Q: The target is sulfite reductase from Thioclava, possibly a single domain of it: MARAIPAQVVSANHLIEGDAIWFTGTGWCRSIAKAQVAETPEDAQVLLAQAQSGAEAARAVSLYLAEVAITPNGPRPTHFREIYRVRSHKTHPQLHEVS

The starting nanobody, numbered sequentially like the target, is: QVQLVESGGGLVQAGGSLRLSCAVSGRTEDVSFTGWFRQAPGKEREFVAGIALRSGRTYVADSAKGRFTISRDNAKNSVYLQMDSLKPEDTALYYCAAIVLSSLPGGYRMPVTMYWGQGTQVTVSS

Modelled complex:
């Protein structure tokens, strides 16, 4: 039986704010729904390498791969600790939204 | 636990070629991905090319596609970057990097460790 490989996203903590951030393929954001998904282990490795690039790489610390489920509304966490982490991120009006 | 040593940098004229080597030592069995990054003065570090060591699948950034080729020699624990049709814009310090993924009990996260070499300078003159 072919092994079902879980879809993964790259997550980290923001160096200064300390809150959860997810890699979008070009930058970092605070919405897991916008995270770039890797569907194979090889694609996850490339995504991690890409996350080490660019202007915002220095502001993302404690990088890890997290399993997600793919839904029509984007990737969603599957493990209860990741669900909690998504729920606990800051809720702010988008007055000066960071990218 | 993992060491990387780059070599093969130097001065070359535009249109020329160079081959960079990355020798990987230490706990090489833990390494899942080896790749090349570059950084020019005053610019952001940029992913250039990488290879997934289990499958051999390669990835090349758009800026280098068609000009650079990544390969490996498992017997020597080495990864190579063949750079052809070099342009002055390719001038940078080139770093080899290795990705090691850990498994935690329960398996819901895979923490990432990056190992970096010291870099090798590539200078392309017009």
């Amino acid at each position: 039986m072919a092994r079902a490989i879980p879809a993964q996203v790259v997550s980290a903590n923001h160096l200064i704010e300390g809150d959860a951030i997810w890699f979008t393929g070009t930058g970092w954001c605070r919405s897991i729904a916008k995270a770039q998904v890797a569907e194979t282990p090889e694609d996850a490795q490339v995504l991690l390498a890409q996350a080490q690039s660019g202007a915002e790489a220095a502001r993302a610390v404690s990088l890890y791969l997290a399993e997600v489920a793919i839904t029509p509304n984007g990737p969603r966490p599957t493990h209860f600790r990741e669900i909690y982490r998504v729920r606990s991120h800051k809720t702010h009006p988008q007055l000066h939204e960071v990218s | 636990q993992v060491q990387l040593v780059e070599s093969g940098g130097g001065l070359v004229q535009a249109g020329g070629s160079l081959r960079l080597s990355c020798a990987v030592s230490g706990r090489t069995e833990d390494v899942s991905f080896t790749g090349w990054f570059r950084q020019a003065p005053g610019k952001e570090r940029e992913f250039v090319a990488g290879i997934a060591l289990r499958s051999g699948r390669t990835y090349v950034a758009d800026s280098a596609k068609g000009r650079f080729t990544i390969s490996r020699d498992n017997a020597k624990n080495s990864v190579y970057l063949q750079m052809d049709s070099l342009k002055p814009e390719d001038t940078a310090l080139y770093y080899c990097a290795a990705i090691v993924l850990s498994s935690l009990p329960g398996g819901y996260r895979m923490p990432v460790t990056m190992y970096w070499g010291q870099g090798t300078q590539v200078t392309v003159s017009s």

A: Nothing here is measured; all structures and effects on binding are model predictions.

Q: The binder's F33, in CDR1, rests against target Q45 and V46. Does F33R cost us anything in binding?

A: Yes, predicted binding falls sharply, and the model cannot place the candidate reliably. A charged side chain probably suits the nonpolar surface around target V46 poorly. The starting design remains the baseline.

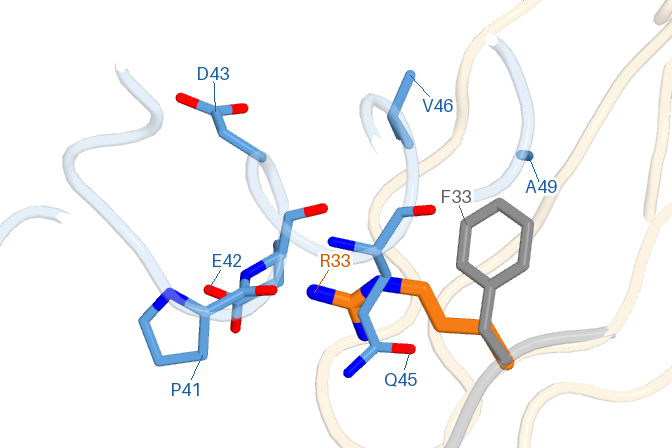
F33R is laid onto the earlier pose near target Q45 and V46, with the old side chain gray, the new one orange and target residues blue. Only one of the repeated predictions is pictured each time, with dashes for its possible hydrogen bonds; some don't hold up in repeat predictions, and the text doesn't count them.

Q: Besides F33, the binder meets target Q45 through an S32 hydrogen bond and through L101 in CDR3, which also touches target L65. Does S32G with F33V and L101I lose or gain affinity?

A: It loses a great deal of predicted affinity. V33 keeps the ring's partners, but G32 only grazes target Q45, I101 leaves target L65, and CDR2 stops packing against target E42. Smaller or reshaped side chains may shift how the binder sits.

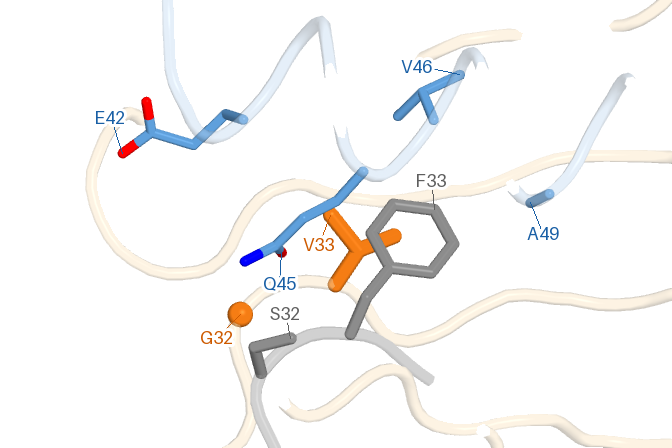
F33V and S32G are shown beside target Q45 and V46.

Q: Binder R54 in CDR2 has no consistent partner, while M110 in CDR3 pairs backbones with target L65. Do F33Y, R54H and M110W together improve binding?

A: No, predicted binding is much worse. No dependable pose emerges, so contacts cannot identify the cause.

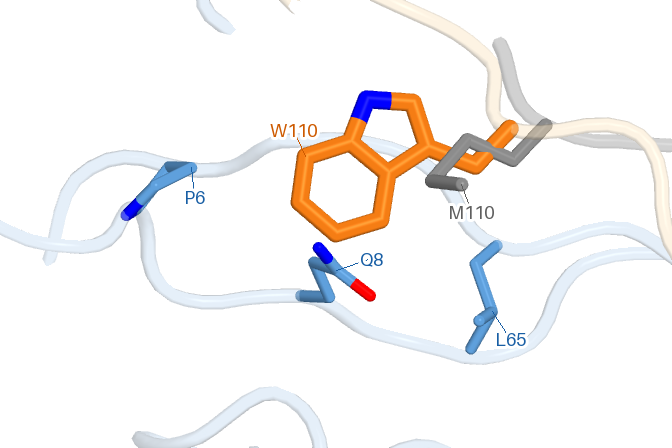
M110W is shown near target P6, Q8 and L65.

Q: Binder Y59 in CDR2 lies against target E42 and V46. Binder R109 in CDR3 packs and hydrogen-bonds with target Y64 and forms a salt bridge with E82, close to the positive R85. Does F33L with Y59K and R109N leave binding unchanged?

A: No, predicted binding drops steeply, and the placement is uncertain. Removing both rings from around target V46 is a possible cause.

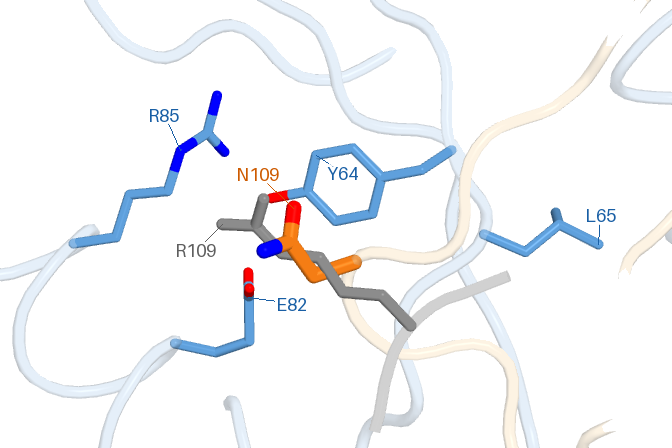
R109N is laid onto the earlier pose near target Y64, E82 and R85.

Q: R109M alone replaces that arginine bridging to target E82. Is it affinity-enhancing, affinity-reducing or neutral?

A: About neutral in the prediction, so the baseline stays. M109 still lies against target Y64, and binder Y108 gains hydrogen bonds to target E67 and R81. Those bonds, or relief from repulsion by target R85, may offset the lost salt bridge.

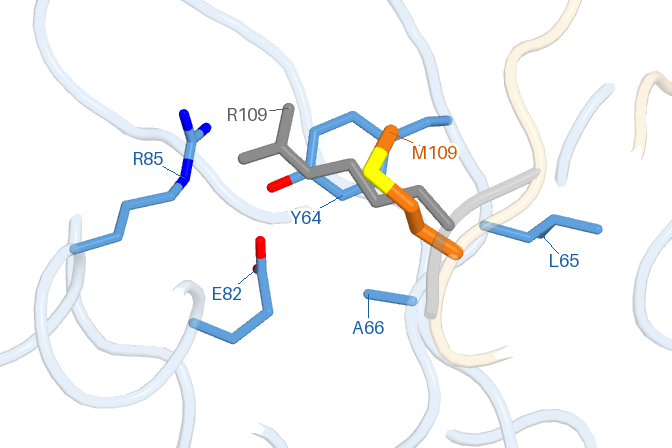
R109M is shown beside target Y64, E82 and R85.

Q: S32Y, F33Y and R109F alter binder contacts with target Q45, V46, Y64 and E82. In the model, do they tighten or loosen the complex?

A: They loosen the modelled complex greatly, leaving no trustworthy pose. Since position 109 can do without its charge, crowding in CDR1 is plausible, though the new ring at 109 could also contribute.

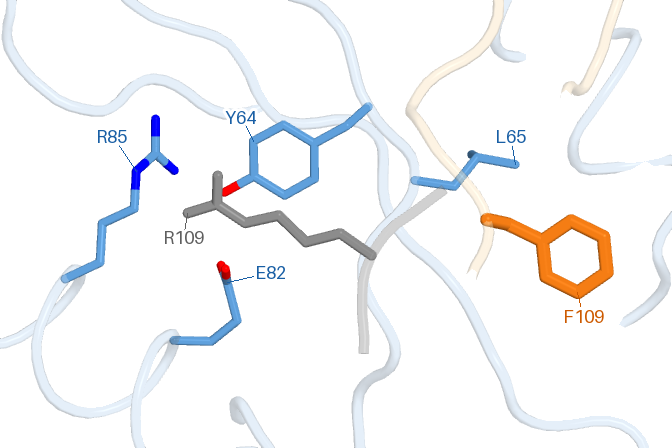
R109F is laid onto the earlier pose near target Y64 and E82.

Q: Binder V112 in CDR3 touches target L48, L63 and Y64 and pairs backbones with L63. Does V112A cost any binding?

A: No, it gains predicted binding and becomes the baseline. A112 keeps the backbone bond and the contact with target L48, while binder I99 now reaches target A49. The smaller side chain probably lets the loop settle more comfortably against the target.

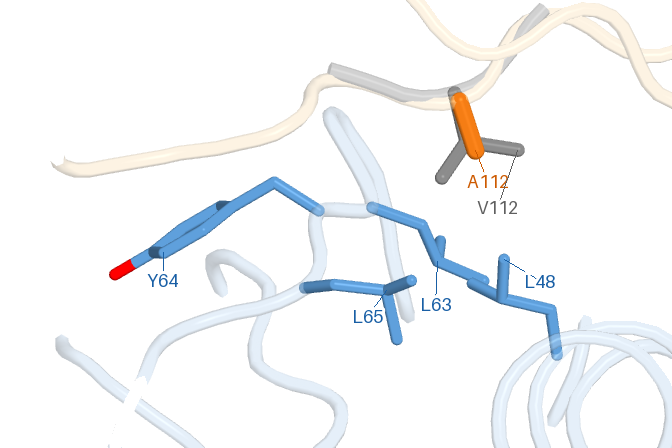
V112A is shown among target L48, L63 and Y64.

Q: Binder Y59 now also hydrogen-bonds to target D43; L101 still touches target Q45 and L65, and R109 target Y64 and E82. Does Y59I with L101F and R109A lose or gain affinity?

A: It loses predicted affinity heavily, with no reliable placement. Isoleucine cannot supply tyrosine's hydroxyl and alanine offers little packing, but these substitutions cannot be judged separately.

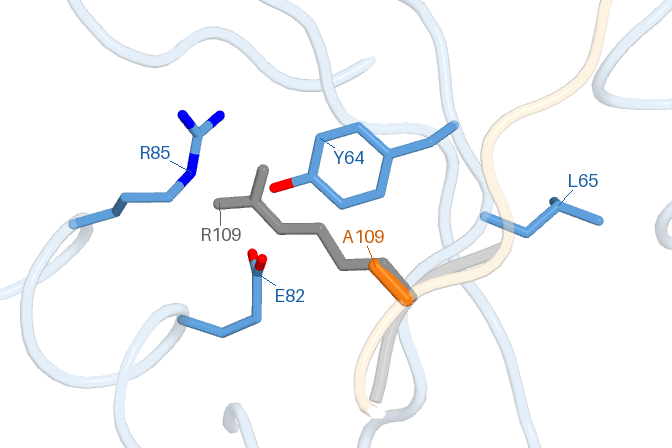
R109A is shown near target Y64 and E82.

Q: Binder S55 in CDR2 hydrogen-bonds to target E42, and P111 in CDR3 brushes target L63 and Y64. Do S55T and P111K, with R109E at the salt bridge, improve binding?

A: No, predicted binding is worse. T55 and K111 keep their predecessors' contacts. E109 packs against target Y64, A66 and R81 but puts a negative charge beside E82. That repulsion, or losing proline's stiffness, may outweigh a new salt bridge from binder R54 to target E42.

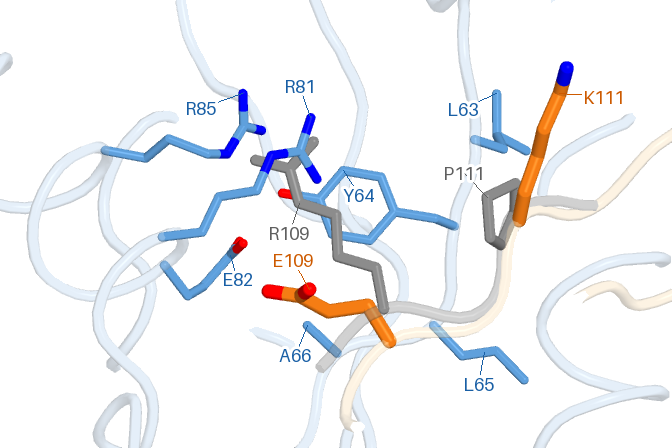
R109E and P111K are shown near target L63, Y64, R81 and E82.

Q: Binder S32 and L101 meet target Q45, and Y59 meets target E42, D43 and V46. Does S32G with Y59G and L101I leave binding unchanged?

A: No, predicted binding goes down. I101 adds contact with target L48, but both glycines make only glancing contact, and binder S55 loses its hydrogen bond to target E42. Thinner coverage of this target helix is the likely cost.

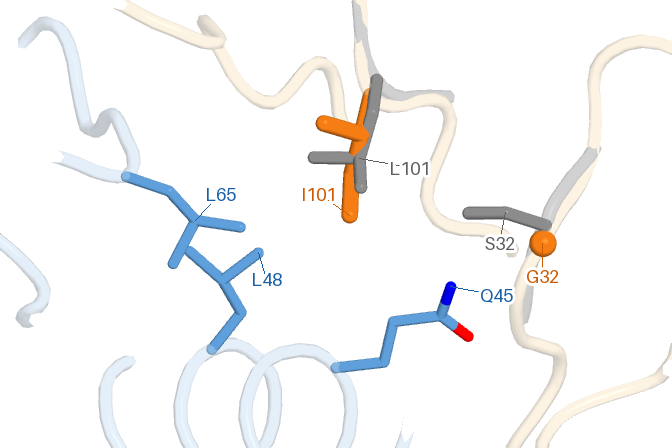
L101I and S32G are shown near target Q45, L48 and L65.

Q: Binder R57 in CDR2 lies against target E42 and forms a salt bridge with D43. How would you classify R57D combined with Y59D nearby and R109Y at the contact with target Y64?

A: Strongly affinity-reducing in the prediction, without a convincing pose. The aspartates would face target E42 and D43, so charge repulsion is a reasonable inference.

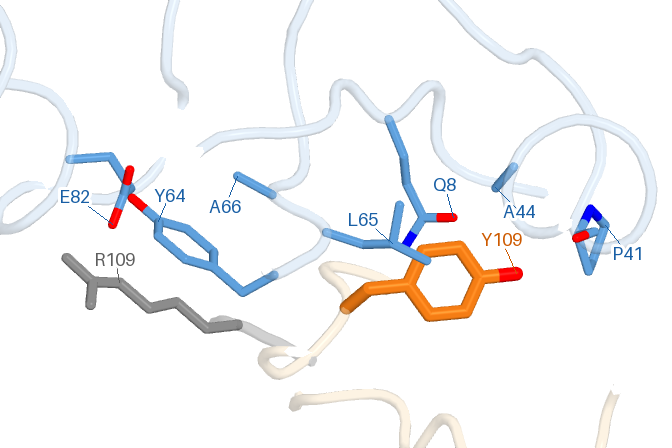
R109Y is laid onto the earlier pose near target Y64 and E82.

Q: In the binder's CDR3, G107 has no regular partner and M114 touches target Q52. Do G107T and M114F, plus S55T beside target E42, tighten or loosen the modelled complex?

A: They tighten it, and all three enter the baseline. F114 spans target L48 and Q52, T55 keeps its hydrogen bond, and T107 finds no lasting contact. Binder R45 gains a hydrogen bond to target Q52, and binder R54 a salt bridge to target E42. The ring's broader packing may help, but no candidate isolates it.

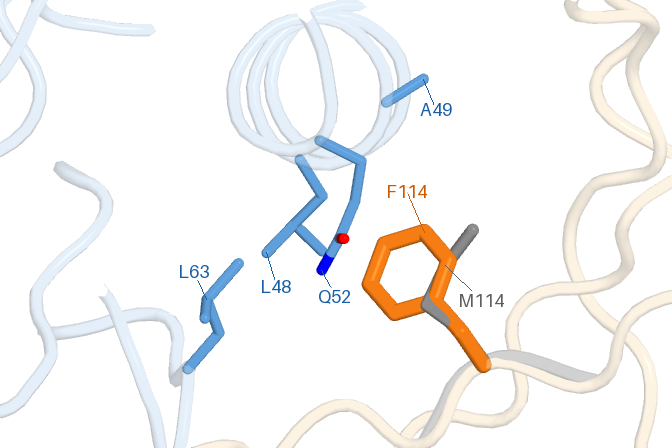
M114F is shown beside target L48 and Q52.

Q: Binder F33 now covers target Q45, V46 and A49, I99 in CDR3 touches target L48, and L101 touches target Q45 and L65. Does F33T with I99Y and L101I cost any binding?

A: Yes, much of the predicted binding is lost, and the pose is unresolved. Shrinking one side chain while enlarging another may spoil the fit along the target helix.

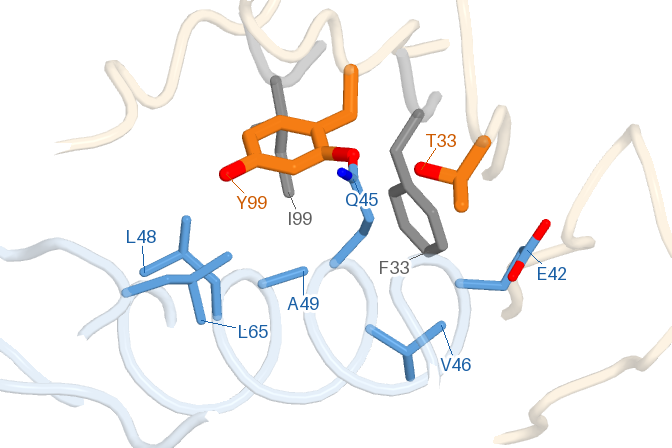
F33T and I99Y are shown near target V46, L48 and A49.

Q: In the binder's CDR3, S102 has no stable contact, Y108 leans on target H79, R81 and E82, and M110 pairs backbones with target L65. Does S102R with Y108G and M110Q lose or gain affinity?

A: It gains predicted affinity, and all three are carried forward. G108 pairs backbones with target E67, while Q110 keeps its backbone bond and adds a hydrogen bond to target Q8. R102 remains unengaged, and binder S32 loses its bond to target Q45. Closer pairing along the target's strand could explain the gain, though the credit belongs to the set.

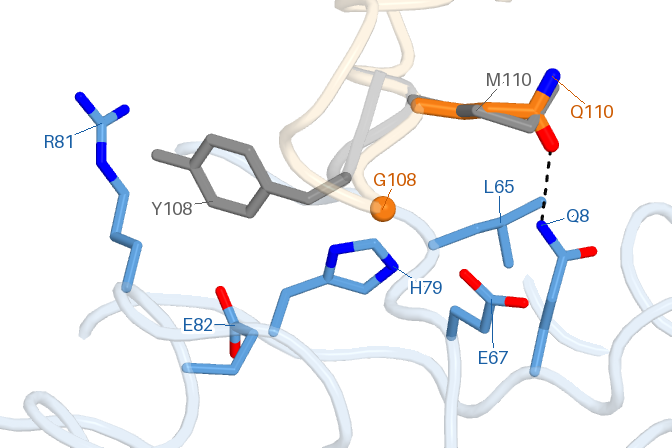
Y108G and M110Q are shown near target Q8, L65, E67 and H79.

Q: Binder G108 now holds target E67 through its backbone. Does G108R improve binding?

A: No, predicted binding stays about the same, so glycine stays. R108 forms a salt bridge with target E67 and touches H79, but the backbone bond disappears. One interaction seems to substitute for the other.

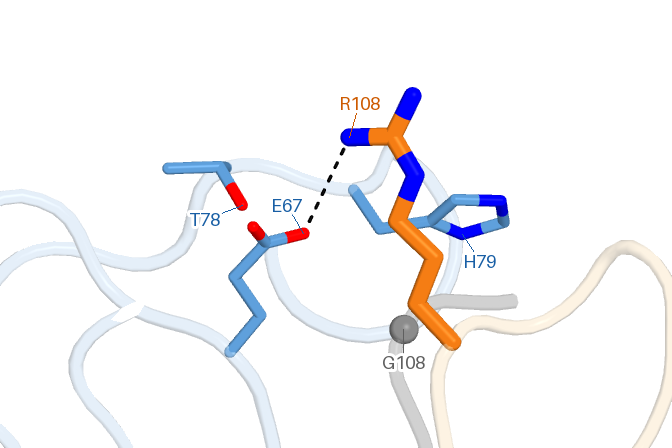
G108R is shown beside target E67 and H79.

Q: Binder G106 in CDR3 only skims target H79. Does G106D leave binding unchanged?

A: Yes, essentially unchanged in the model, and the baseline stands. D106 is just as peripheral, so its charge probably faces solvent.

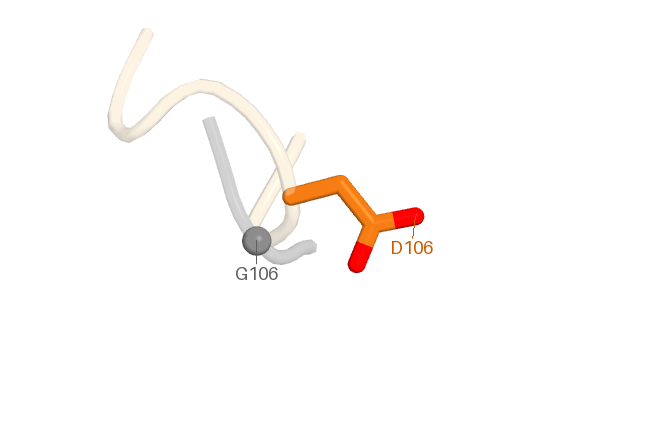
G106D is shown with no target residue near enough to draw.

Q: Binder R57 bridges to target D43, G106 skims target H79, and F114 covers target L48 and Q52. How would you classify R57N with G106L and F114D?

A: Strongly affinity-reducing by prediction, with no secure placement. Asparagine cannot form the salt bridge, and aspartate would put a charge against the nonpolar target L48. Either could contribute.

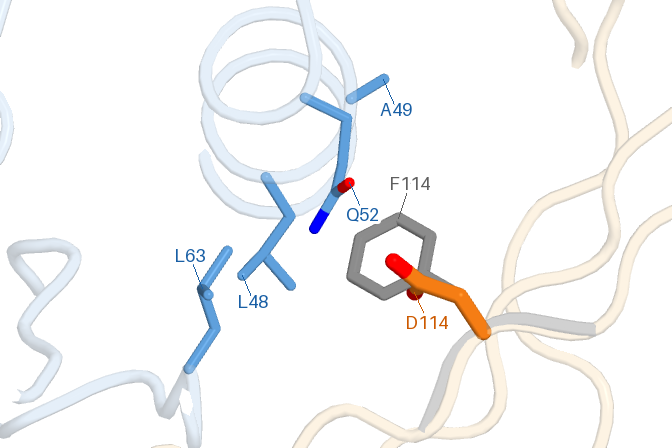
F114D is laid onto the earlier pose near target L48 and Q52.

Q: Binder T107 now grazes target H79. Does T107A, with F33Y over target V46 and R57K at the bridge to target D43, tighten or loosen the modelled complex?

A: It loosens it greatly. Y33 and K57 keep the same partners, and A107 remains marginal. In the binder's framework, R45 loses its hydrogen bonds to target Q52, and E44 leaves target A55. The local contacts do not explain so large a decline.

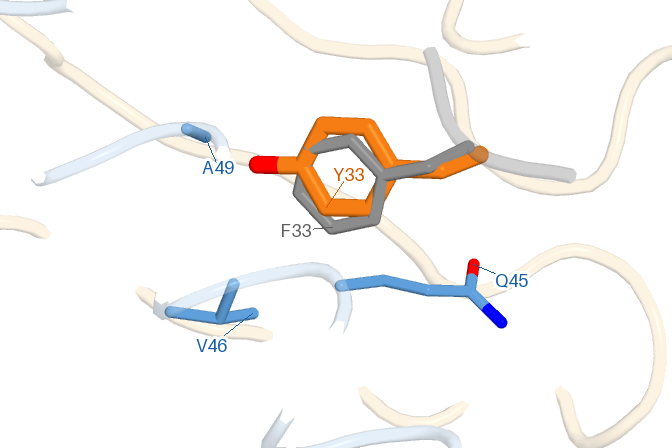
F33Y is shown against target Q45, V46 and A49.

Q: Which design is best overall?

A: The baseline carrying S55T, S102R, G107T, Y108G, M110Q, V112A and M114F. It has a confidently modelled interface and is predicted to bind far better than the start.

Its sequence is: QVQLVESGGGLVQAGGSLRLSCAVSGRTEDVSFTGWFRQAPGKEREFVAGIALRTGRTYVADSAKGRFTISRDNAKNSVYLQMDSLKPEDTALYYCAAIVLRSLPGTGRQPATFYWGQGTQVTVSS

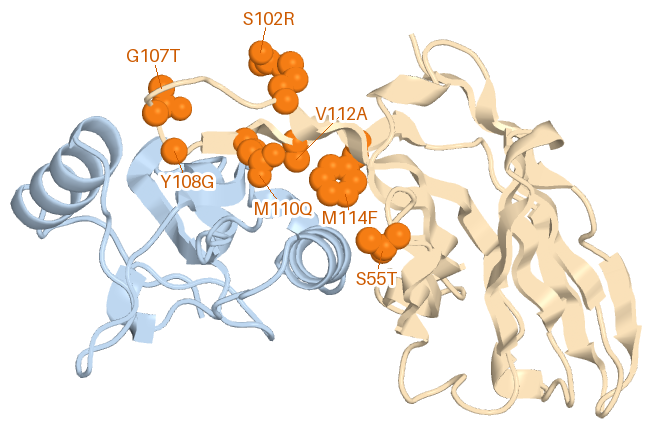
The final complex shows the target in pale blue, the binder in pale orange and the changed side chains as orange spheres.

Q: What does this target want from a binder?

A: The predictions favor nonpolar coverage of the target helix bearing V46, L48 and A49, supplied by binder F33, Y59, I99, L101 and F114, with a small alanine at 112. Every candidate replacing F33 fares far worse, although only arginine is tested alone.

They favor positive or hydrogen-bonding side chains at binder 54, 55 and 57, facing target E42 and D43. The binder's framework residues F37, E44, R45 and F47, left unaltered throughout, hold the target from A49 to A55.

In CDR3, the favored design pairs the backbones of binder 108, 110 and 112 with target E67, L65 and L63, and glutamine at 110 reaches target Q8. There is latitude for aspartate at binder 106, arginine at 108 and, in the starting design, methionine at 109. Judging from combined substitutions, avoid acidic side chains facing target E42, D43 or E82, and charge against target L48.